# Substitutions in a minibinder against a Brevundimonas uracil-DNA glycosylase-like protein

Target, a uracil-DNA glycosylase-like domain-containing protein from Brevundimonas: MGAQQGTPKFDPLDGGDEAEILVLLETPAPGPQADRLVSIDNPTGTARNLKRAMEAAGLDRRRIVLWNTVPWLRSGSARPLTRQEIASGLATLEGLVTPLHRLRAAVLCGRVAAMAAPTLTRLRPEVELCLAPHPSPTFINTAPEHRLGLQAAFAWAAALITP

Starting 76-residue minibinder: MIILRIDVKTKKGNKDFFEVQKEPDGSYYVPYFTPLPYDVFRIKVIRLKNKDKEIKEVIKKIKKEFKEIISIRNFE

The predicted pose of the binder on its target:
Amino acid sequence: MGAQQGTPKFDPLDGGDEAEILVLLETPAPGPQADRLVSIDNPTGTARNLKRAMEAAGLDRRRIVLWNTVPWLRSGSARPLTRQEIASGLATLEGLVTPLHRLRAAVLCGRVAAMAAPTLTRLRPEVELCLAPHPSPTFINTAPEHRLGLQAAFAWAAALITP
Amino acid sequence: MIILRIDVKTKKGNKDFFEVQKEPDGSYYVPYFTPLPYDVFRIKVIRLKNKDKEIKEVIKKIKKEFKEIISIRNFE
């Protein structure tokens, strides 16, 4: 049975414990690198789409933390997530959000991330939530408005934290 | 896990929706999705104290406060 290979790490250039916005994706992209970061600087279409949408919305990376609903690398990661994998990922959210004392909003990118909404509300009832398009190129390319939606979600979140 | 989806039309003509979800610990929640531009949705989550009674009350309240229920879909 394929065991978890490890969990990509937070990008130190992002907001860390000072983040006001959580951007939640589905799962790490497949690949062999155990010391990977969850980062808008990764050489992937998903990371490029995130970076472009954040820039267009004027959202500074130092105000966000980027993470995955199922945060660990999976054996056979091209296969669909199981209910048990999603449940296991959701169980890790308390550890993710407890140190985020400034958290004001979460942008839940895609349907798997949206399943986190009840857990996040239970843990942090004051945090505003939205469902946004997943930044994956395979999703973004299915309709032009998905790119605009990702940008709009980041603009929405930025407006909640702008002094 | 989503067990029920309720699609509604607001009195202003917008399409909102509700999803009844069962959490891994057995508790029930109802995320309510309201549209923002370009298929973005704001989410507000309602906690249910009792699945059977409170789902009926949610539907009753929706019938009062919305123009219509477009559909109800059961996933269980």

The site combines a target strand, Glu128 to Ala132, with helical surfaces around Pro118 and Gly149. The binder's fourth strand pairs with it through backbone hydrogen bonds, Phe41 to target Leu131 and Ile43 to target Leu129. Throughout, residues numbered above 76 are the target's, and the others mentioned are the binder's.

All structures and changes in binding here are predictions, not measurements.

## Pro24Ala + Pro31Asn + Tyr38Gly

In the starting binder, loop residue Pro24 has no stable contact, Pro31 in strand 3 rests on target Pro118, and loop residue Tyr38 covers Glu145, Leu148 and Gly149. The combination is predicted to be helpful and becomes the running best.

Asn31 stays on Pro118, while Ala24 and Gly38 only graze the target. Elsewhere, Gln21 gains a hydrogen bond to the Met115 backbone, and Asp39 one to His146. The binder may be settling differently, though no single substitution can take credit.

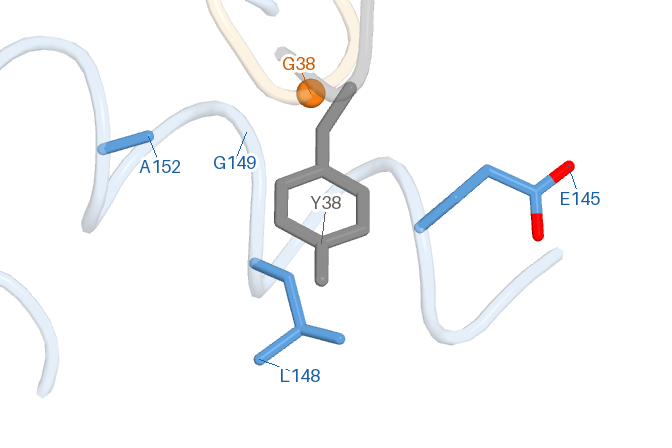
Tyr38Gly beside target Glu145, Leu148 and Gly149, with the old side chain gray, the new one orange and target residues blue. These views use one predicted model apiece and draw its polar contacts as dashes; a bond that most other predictions lack is treated as absent in the text.

## Glu23Met + Val40Ile + Val45Ser

Glu23 in strand 2 hydrogen-bonds to target Thr119. In strand 4, Val40 contacts Cys130, Gly149 and Ala153, and Val45 contacts Ala117, Pro118 and Thr121. These substitutions are also predicted to be helpful and are carried forward with the earlier set.

Met23 lies against Pro118, Ser45 gives up that contact, and Ile40 additionally reaches Ala152. The new nonpolar packing plausibly outweighs losing the hydrogen bonds to Thr119 and His146.

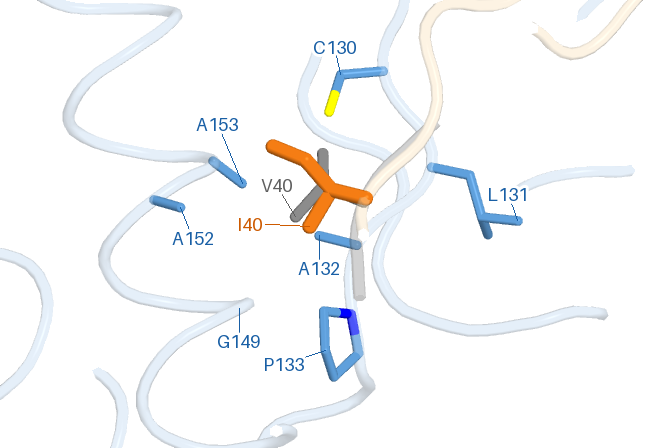
Val40Ile among target Cys130, Gly149, Ala152 and Ala153.

## Met23Leu + Ala24Glu + Ser45Tyr

Met23 sits on target Pro118, Ala24 brushes Ala87, and Ser45 meets Ala117 and Thr121. Against the running best, the change is predicted to be very harmful. No reliable bound arrangement emerges, so crowding by the large Tyr45 is only a guess.

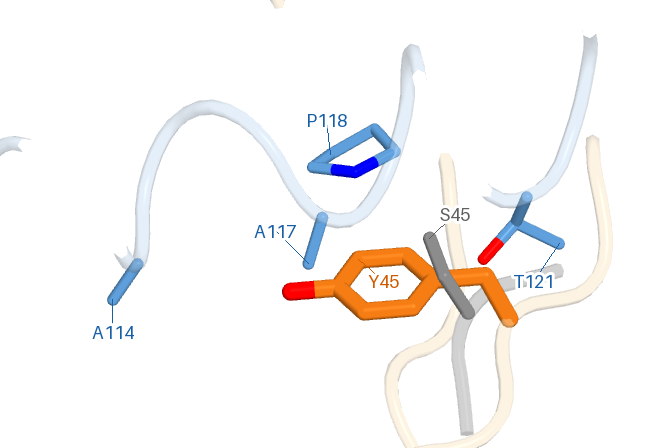
Ser45Tyr near target Ala117, Pro118 and Thr121.

## Met23Trp + Ile40Leu + Arg42His

Met23 touches target Pro118, Ile40 fits between Cys130 and the Gly149 helix, and Arg42 forms a salt bridge with Glu128. Replacing them is predicted to be severely harmful. The binder cannot be placed with confidence. Altered packing shapes could contribute, as could exchanging arginine for a mostly neutral histidine.

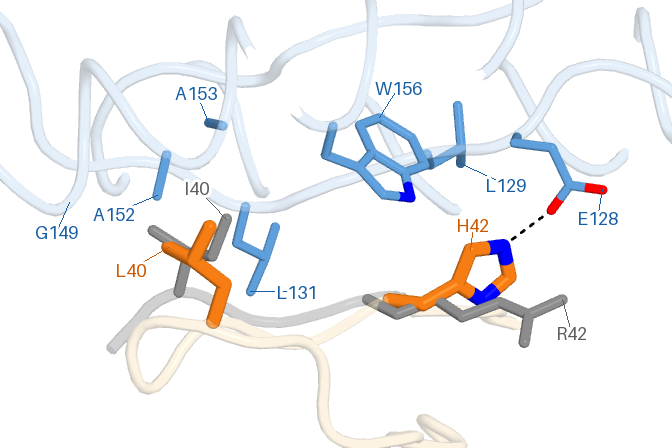
Ile40Leu + Arg42His with target Glu128, Gly149 and Ala153.

## Met1Ile + Gln21Asp + Phe41Leu

Met1 in strand 1 leans on target Arg83, Gln21 in strand 2 engages Met115 and Pro118, and Phe41 lies on Leu131. This candidate is predicted to be harmful.

Ile1 and Leu41 keep their partners, but Asp21 loses Met115, probably because it is too short. Phe33 also leaves Leu131, and Ile40 leaves Cys130.

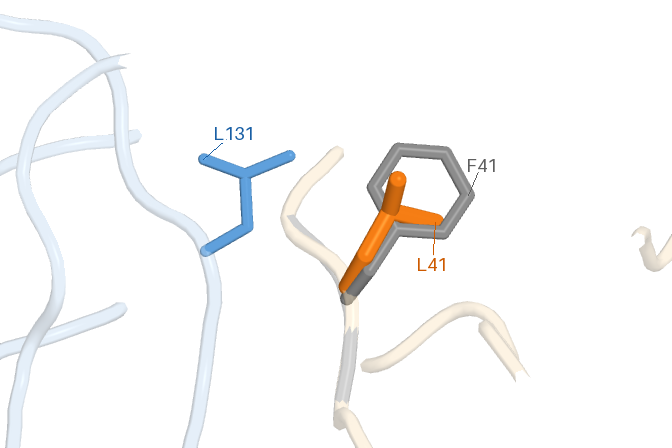
Phe41Leu beside target Leu131.

## Phe33Tyr + Ile40Met + Ile43Glu

Phe33 in strand 3 contacts target Leu131, Ile40 adjoins Cys130, and Ile43 nestles among Ala117, Leu129, Cys130 and Leu131. The predicted effect is very harmful. There is no dependable model of the complex, but a charge in Ile43's nonpolar surroundings is a likely liability.

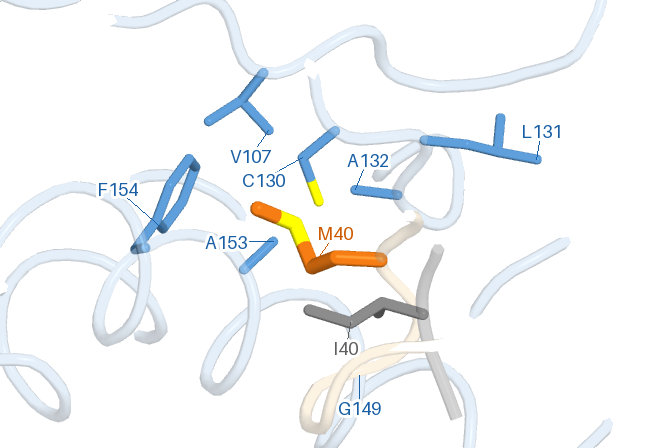
Ile40Met overlaid on the earlier design's pose, near target Cys130, Gly149 and Ala153.

## Glu19Trp + Gln21Trp + Leu36Tyr

Glu19 in strand 2 forms a salt bridge with target Arg111, Gln21 bonds to Met115, and Leu36 in strand 3 rests against Trp156. Making them all aromatic is predicted to be highly harmful. Placement becomes uncertain, perhaps because bulky rings replace well-matched polar groups.

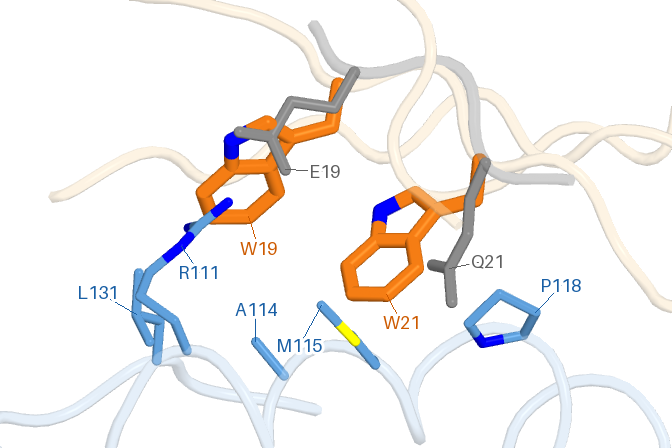
Gln21Trp + Glu19Trp superimposed on the earlier design's pose, near target Arg111, Met115 and Pro118.

## Met1Asp + Asn31Met + Ser45Asn

Met1 contacts target Arg83, Asn31 now only skims Ala117 and Pro118, and Ser45 touches Ala117 and Thr121. Together, the substitutions are predicted to be very harmful.

Yet Asp1 gains a salt bridge with Arg83, Met31 rests on Pro118, and Asn45 hydrogen-bonds to Thr121 and the Ala117 backbone. These attractive-looking contacts do not explain the result.

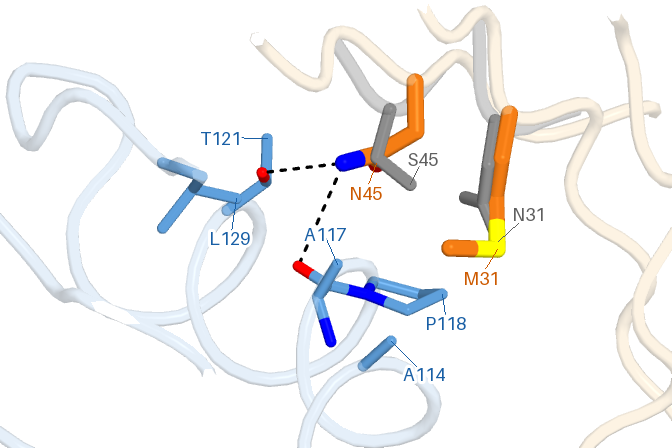
Ser45Asn + Asn31Met with target Ala117, Pro118 and Thr121.

## Met1Asp + Met23Ser + Lys44Tyr

Met1 and Met23 lie against target Arg83 and Pro118 respectively, while Lys44 in strand 4 pairs with Glu128. This set is predicted to be harmful.

Asp1 again bridges to Arg83, but neither Ser23 nor Tyr44 holds a contact, and Ser45 leaves Ala117. The new ion pair apparently cannot repay those losses.

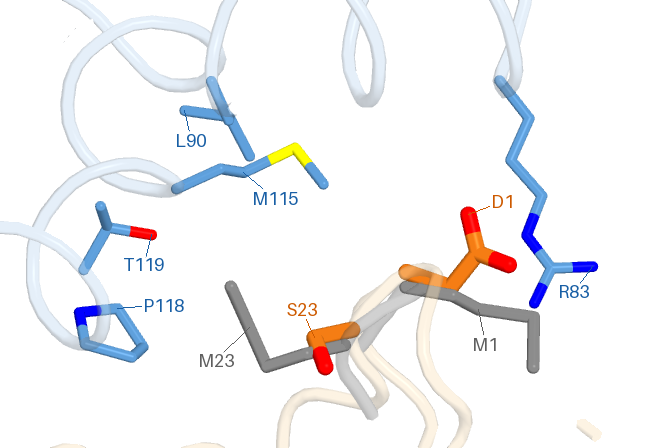
Met1Asp + Met23Ser near target Arg83, Met115 and Pro118.

## Val8Ala + Gln21Glu + Gly38Thr

Val8 in strand 1 has no lasting target contact, Gln21 bonds to the Met115 backbone, and Gly38 grazes Gly149 and Ala152. The change is predicted to be harmless, leaving things about level, and is not carried forward.

Glu21 keeps its packing but loses the hydrogen bond. Thr38 meets Leu148 and Gly149, Ile40 reaches Ala132, and Asp39 regains His146, so gains may offset the loss.

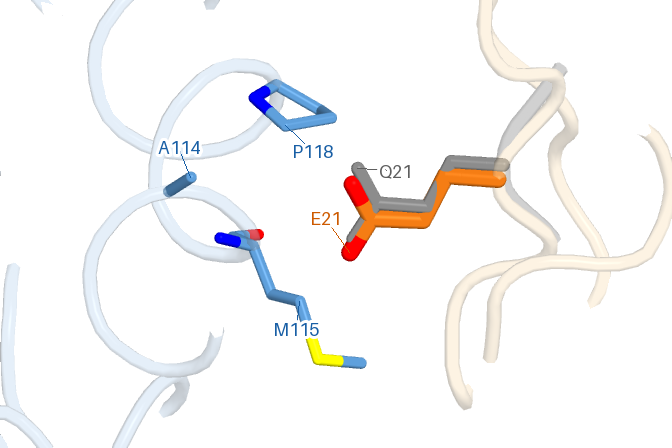
Gln21Glu beside target Ala114, Met115 and Pro118.

## Gln21Glu + Met23Phe + Ser45Pro

Gln21, Met23 and Ser45 all face the target helix that carries Met115, Pro118 and Thr121. This candidate is predicted to be strongly harmful.

Phe23 and Pro45 broaden their contacts, but Glu21 scarcely reaches Met115 and Ile43 loses its packing against Leu129. Since Glu21 is tolerated in the previous combination, strand distortion by proline or displacement by phenylalanine seems more likely.

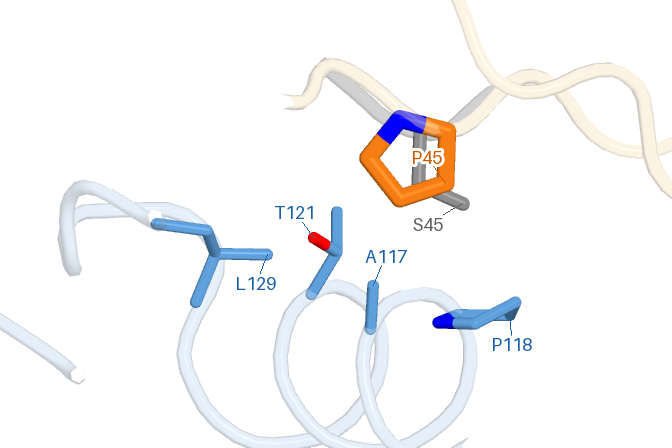
Ser45Pro among target Ala117, Pro118, Thr121 and Leu129.

## Phe33Ile + Leu36Ile + Lys44His

Phe33 contacts target Leu131, Leu36 contacts Trp156, and Lys44 pairs with Glu128. The substitutions are predicted to be harmful.

Both isoleucines keep those partners, whereas His44 loses the salt bridge, a plausible cause. Packing also lapses between Ile43 and Cys130 and between Ser45 and Ala117.

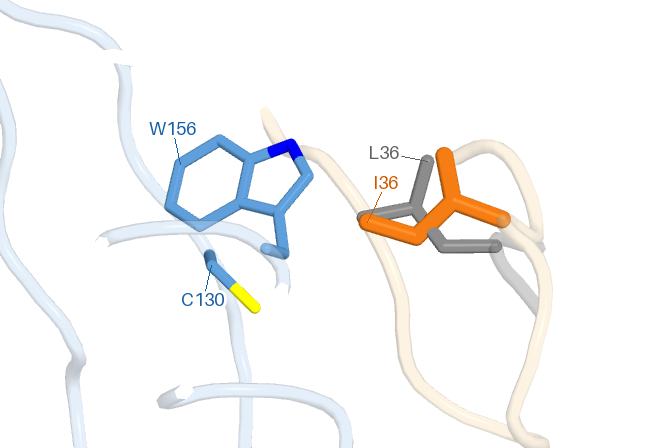
Leu36Ile near target Cys130 and Trp156.

## Asp39Leu + Ile40Asp + Ile43Leu

Along strand 4, Asp39 brushes target Glu145, while Ile40 and Ile43 fill nonpolar sites around Cys130. Changing them is predicted to be very harmful, and no trustworthy complex results. Burying aspartate at position 40 is probably costly, although Leu43 may also fit poorly.

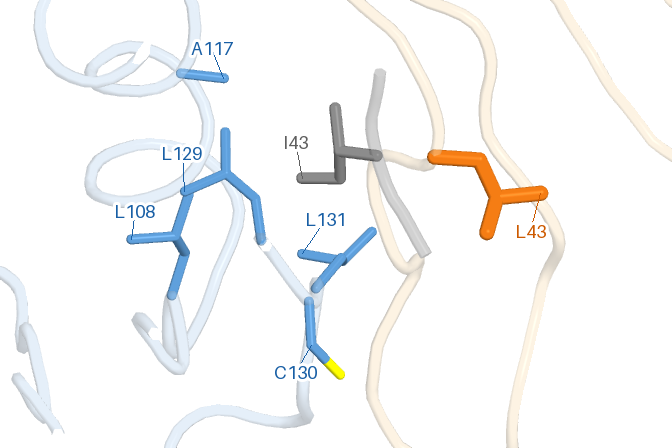
Ile43Leu overlaid on the earlier design's pose, among target Ala117, Leu129 and Leu131.

## Glu19Asp + Pro37Met + Ile43Trp

Glu19 pairs with target Arg111, loop residue Pro37 skims Ala152, and Ile43 sits between Ala117 and the target strand. The prediction is a severely harmful change, with the binding geometry unresolved. Tryptophan may be too large for Ile43's space, and the shorter Asp19 may struggle to reach Arg111.

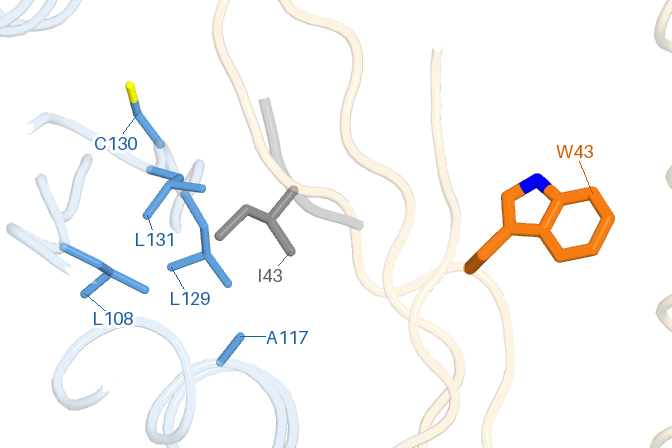
Ile43Trp placed on the earlier design's pose, with target Leu108, Ala117, Leu129 and Leu131.

## Tyr29Ile + Leu36Val + Asp39His

Tyr29 in strand 3 lies on target Pro118, Leu36 meets Trp156, and Asp39 lightly touches Glu145. This combination is predicted to be highly harmful. Without a credible bound model, one can only suspect that the smaller Ile29 and Val36 fall short of their partners.

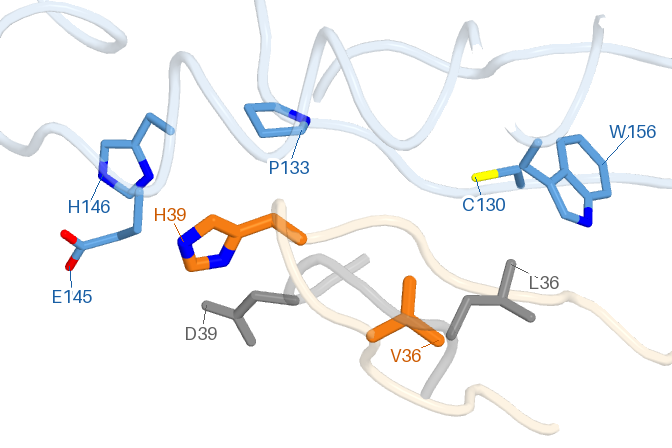
Asp39His + Leu36Val superimposed on the earlier design's pose, near target Glu145, His146 and Trp156.

## Met1Arg + Phe17Glu + Asn31Glu

Met1 rests on target Arg83, Phe17 in strand 2 grazes Arg111, and Asn31 brushes Ala117 and Pro118. Adding these charges is predicted to be very harmful.

Arg1 sits near Arg83, Glu17 has no stable partner, and Glu31 lies on Pro118. Gln21 loses Met115, and Ile43 its packing with Leu129, suggesting that ill-matched charges shift the binder.

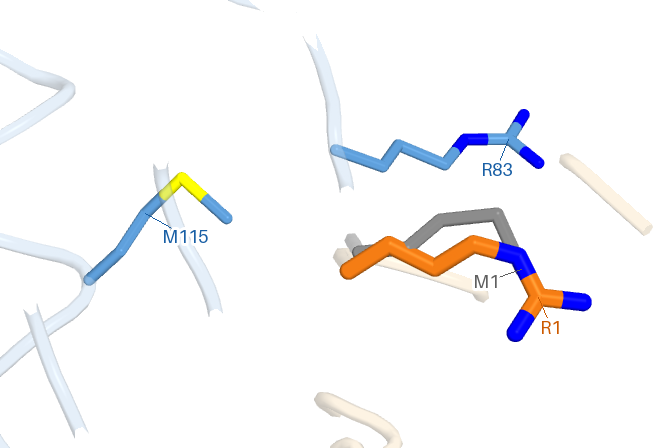
Met1Arg with target Arg83 and Met115.

## Glu19Leu + Gln21Met + Ala24Asp

Glu19 bridges to target Arg111, Gln21 hydrogen-bonds to Met115, and Ala24 just reaches Ala87. The candidate is predicted to be harmful.

Met21 still lies against Met115 and Pro118, and Asp24 contacts Ala87, but the salt bridge and hydrogen bond disappear. Packing alone seems a poor replacement.

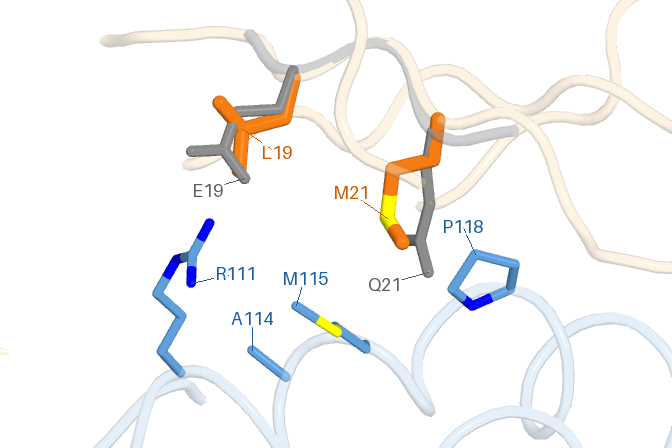
Gln21Met + Glu19Leu near target Arg111, Met115 and Pro118.

## The overall best and what the target wants

The best design carries Glu23Met + Pro24Ala + Pro31Asn + Tyr38Gly + Val40Ile + Val45Ser. It is predicted to bind far better than the start, with a confidently modelled interface.

Its sequence: MIILRIDVKTKKGNKDFFEVQKMADGSYYVNYFTPLPGDIFRIKSIRLKNKDKEIKEVIKKIKKEFKEIISIRNFE

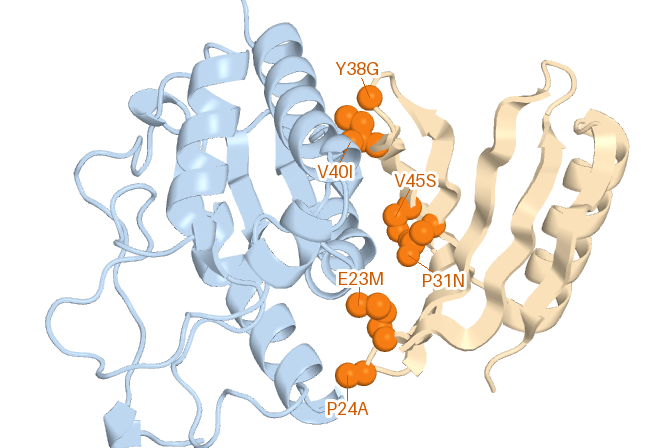
The final complex, with the target pale blue, the binder pale orange and side chains that differ from the start as orange spheres.

Because substitutions come in groups, preferences at individual positions are inferences. The predictions favor a binder strand paired with target Leu129 and Leu131 through Ile43 and Phe41, with isoleucine-sized hydrophobic side chains at positions 40 and 43. Around this core, they favor Phe33 on target Leu131, Leu36 on Trp156, Met23 and Tyr29 on Pro118, Met1 on Arg83, and a small serine at position 45.

The favored polar contacts are Glu19 with target Arg111, Arg42 and Lys44 with Glu128, and Gln21 with the Met115 backbone, though that hydrogen bond appears replaceable by gains elsewhere. The predictions disfavor combinations that put charge at positions 40 or 43, add bulky rings at 21, 23, 43 or 45, place proline at 45, or remove the existing salt bridges.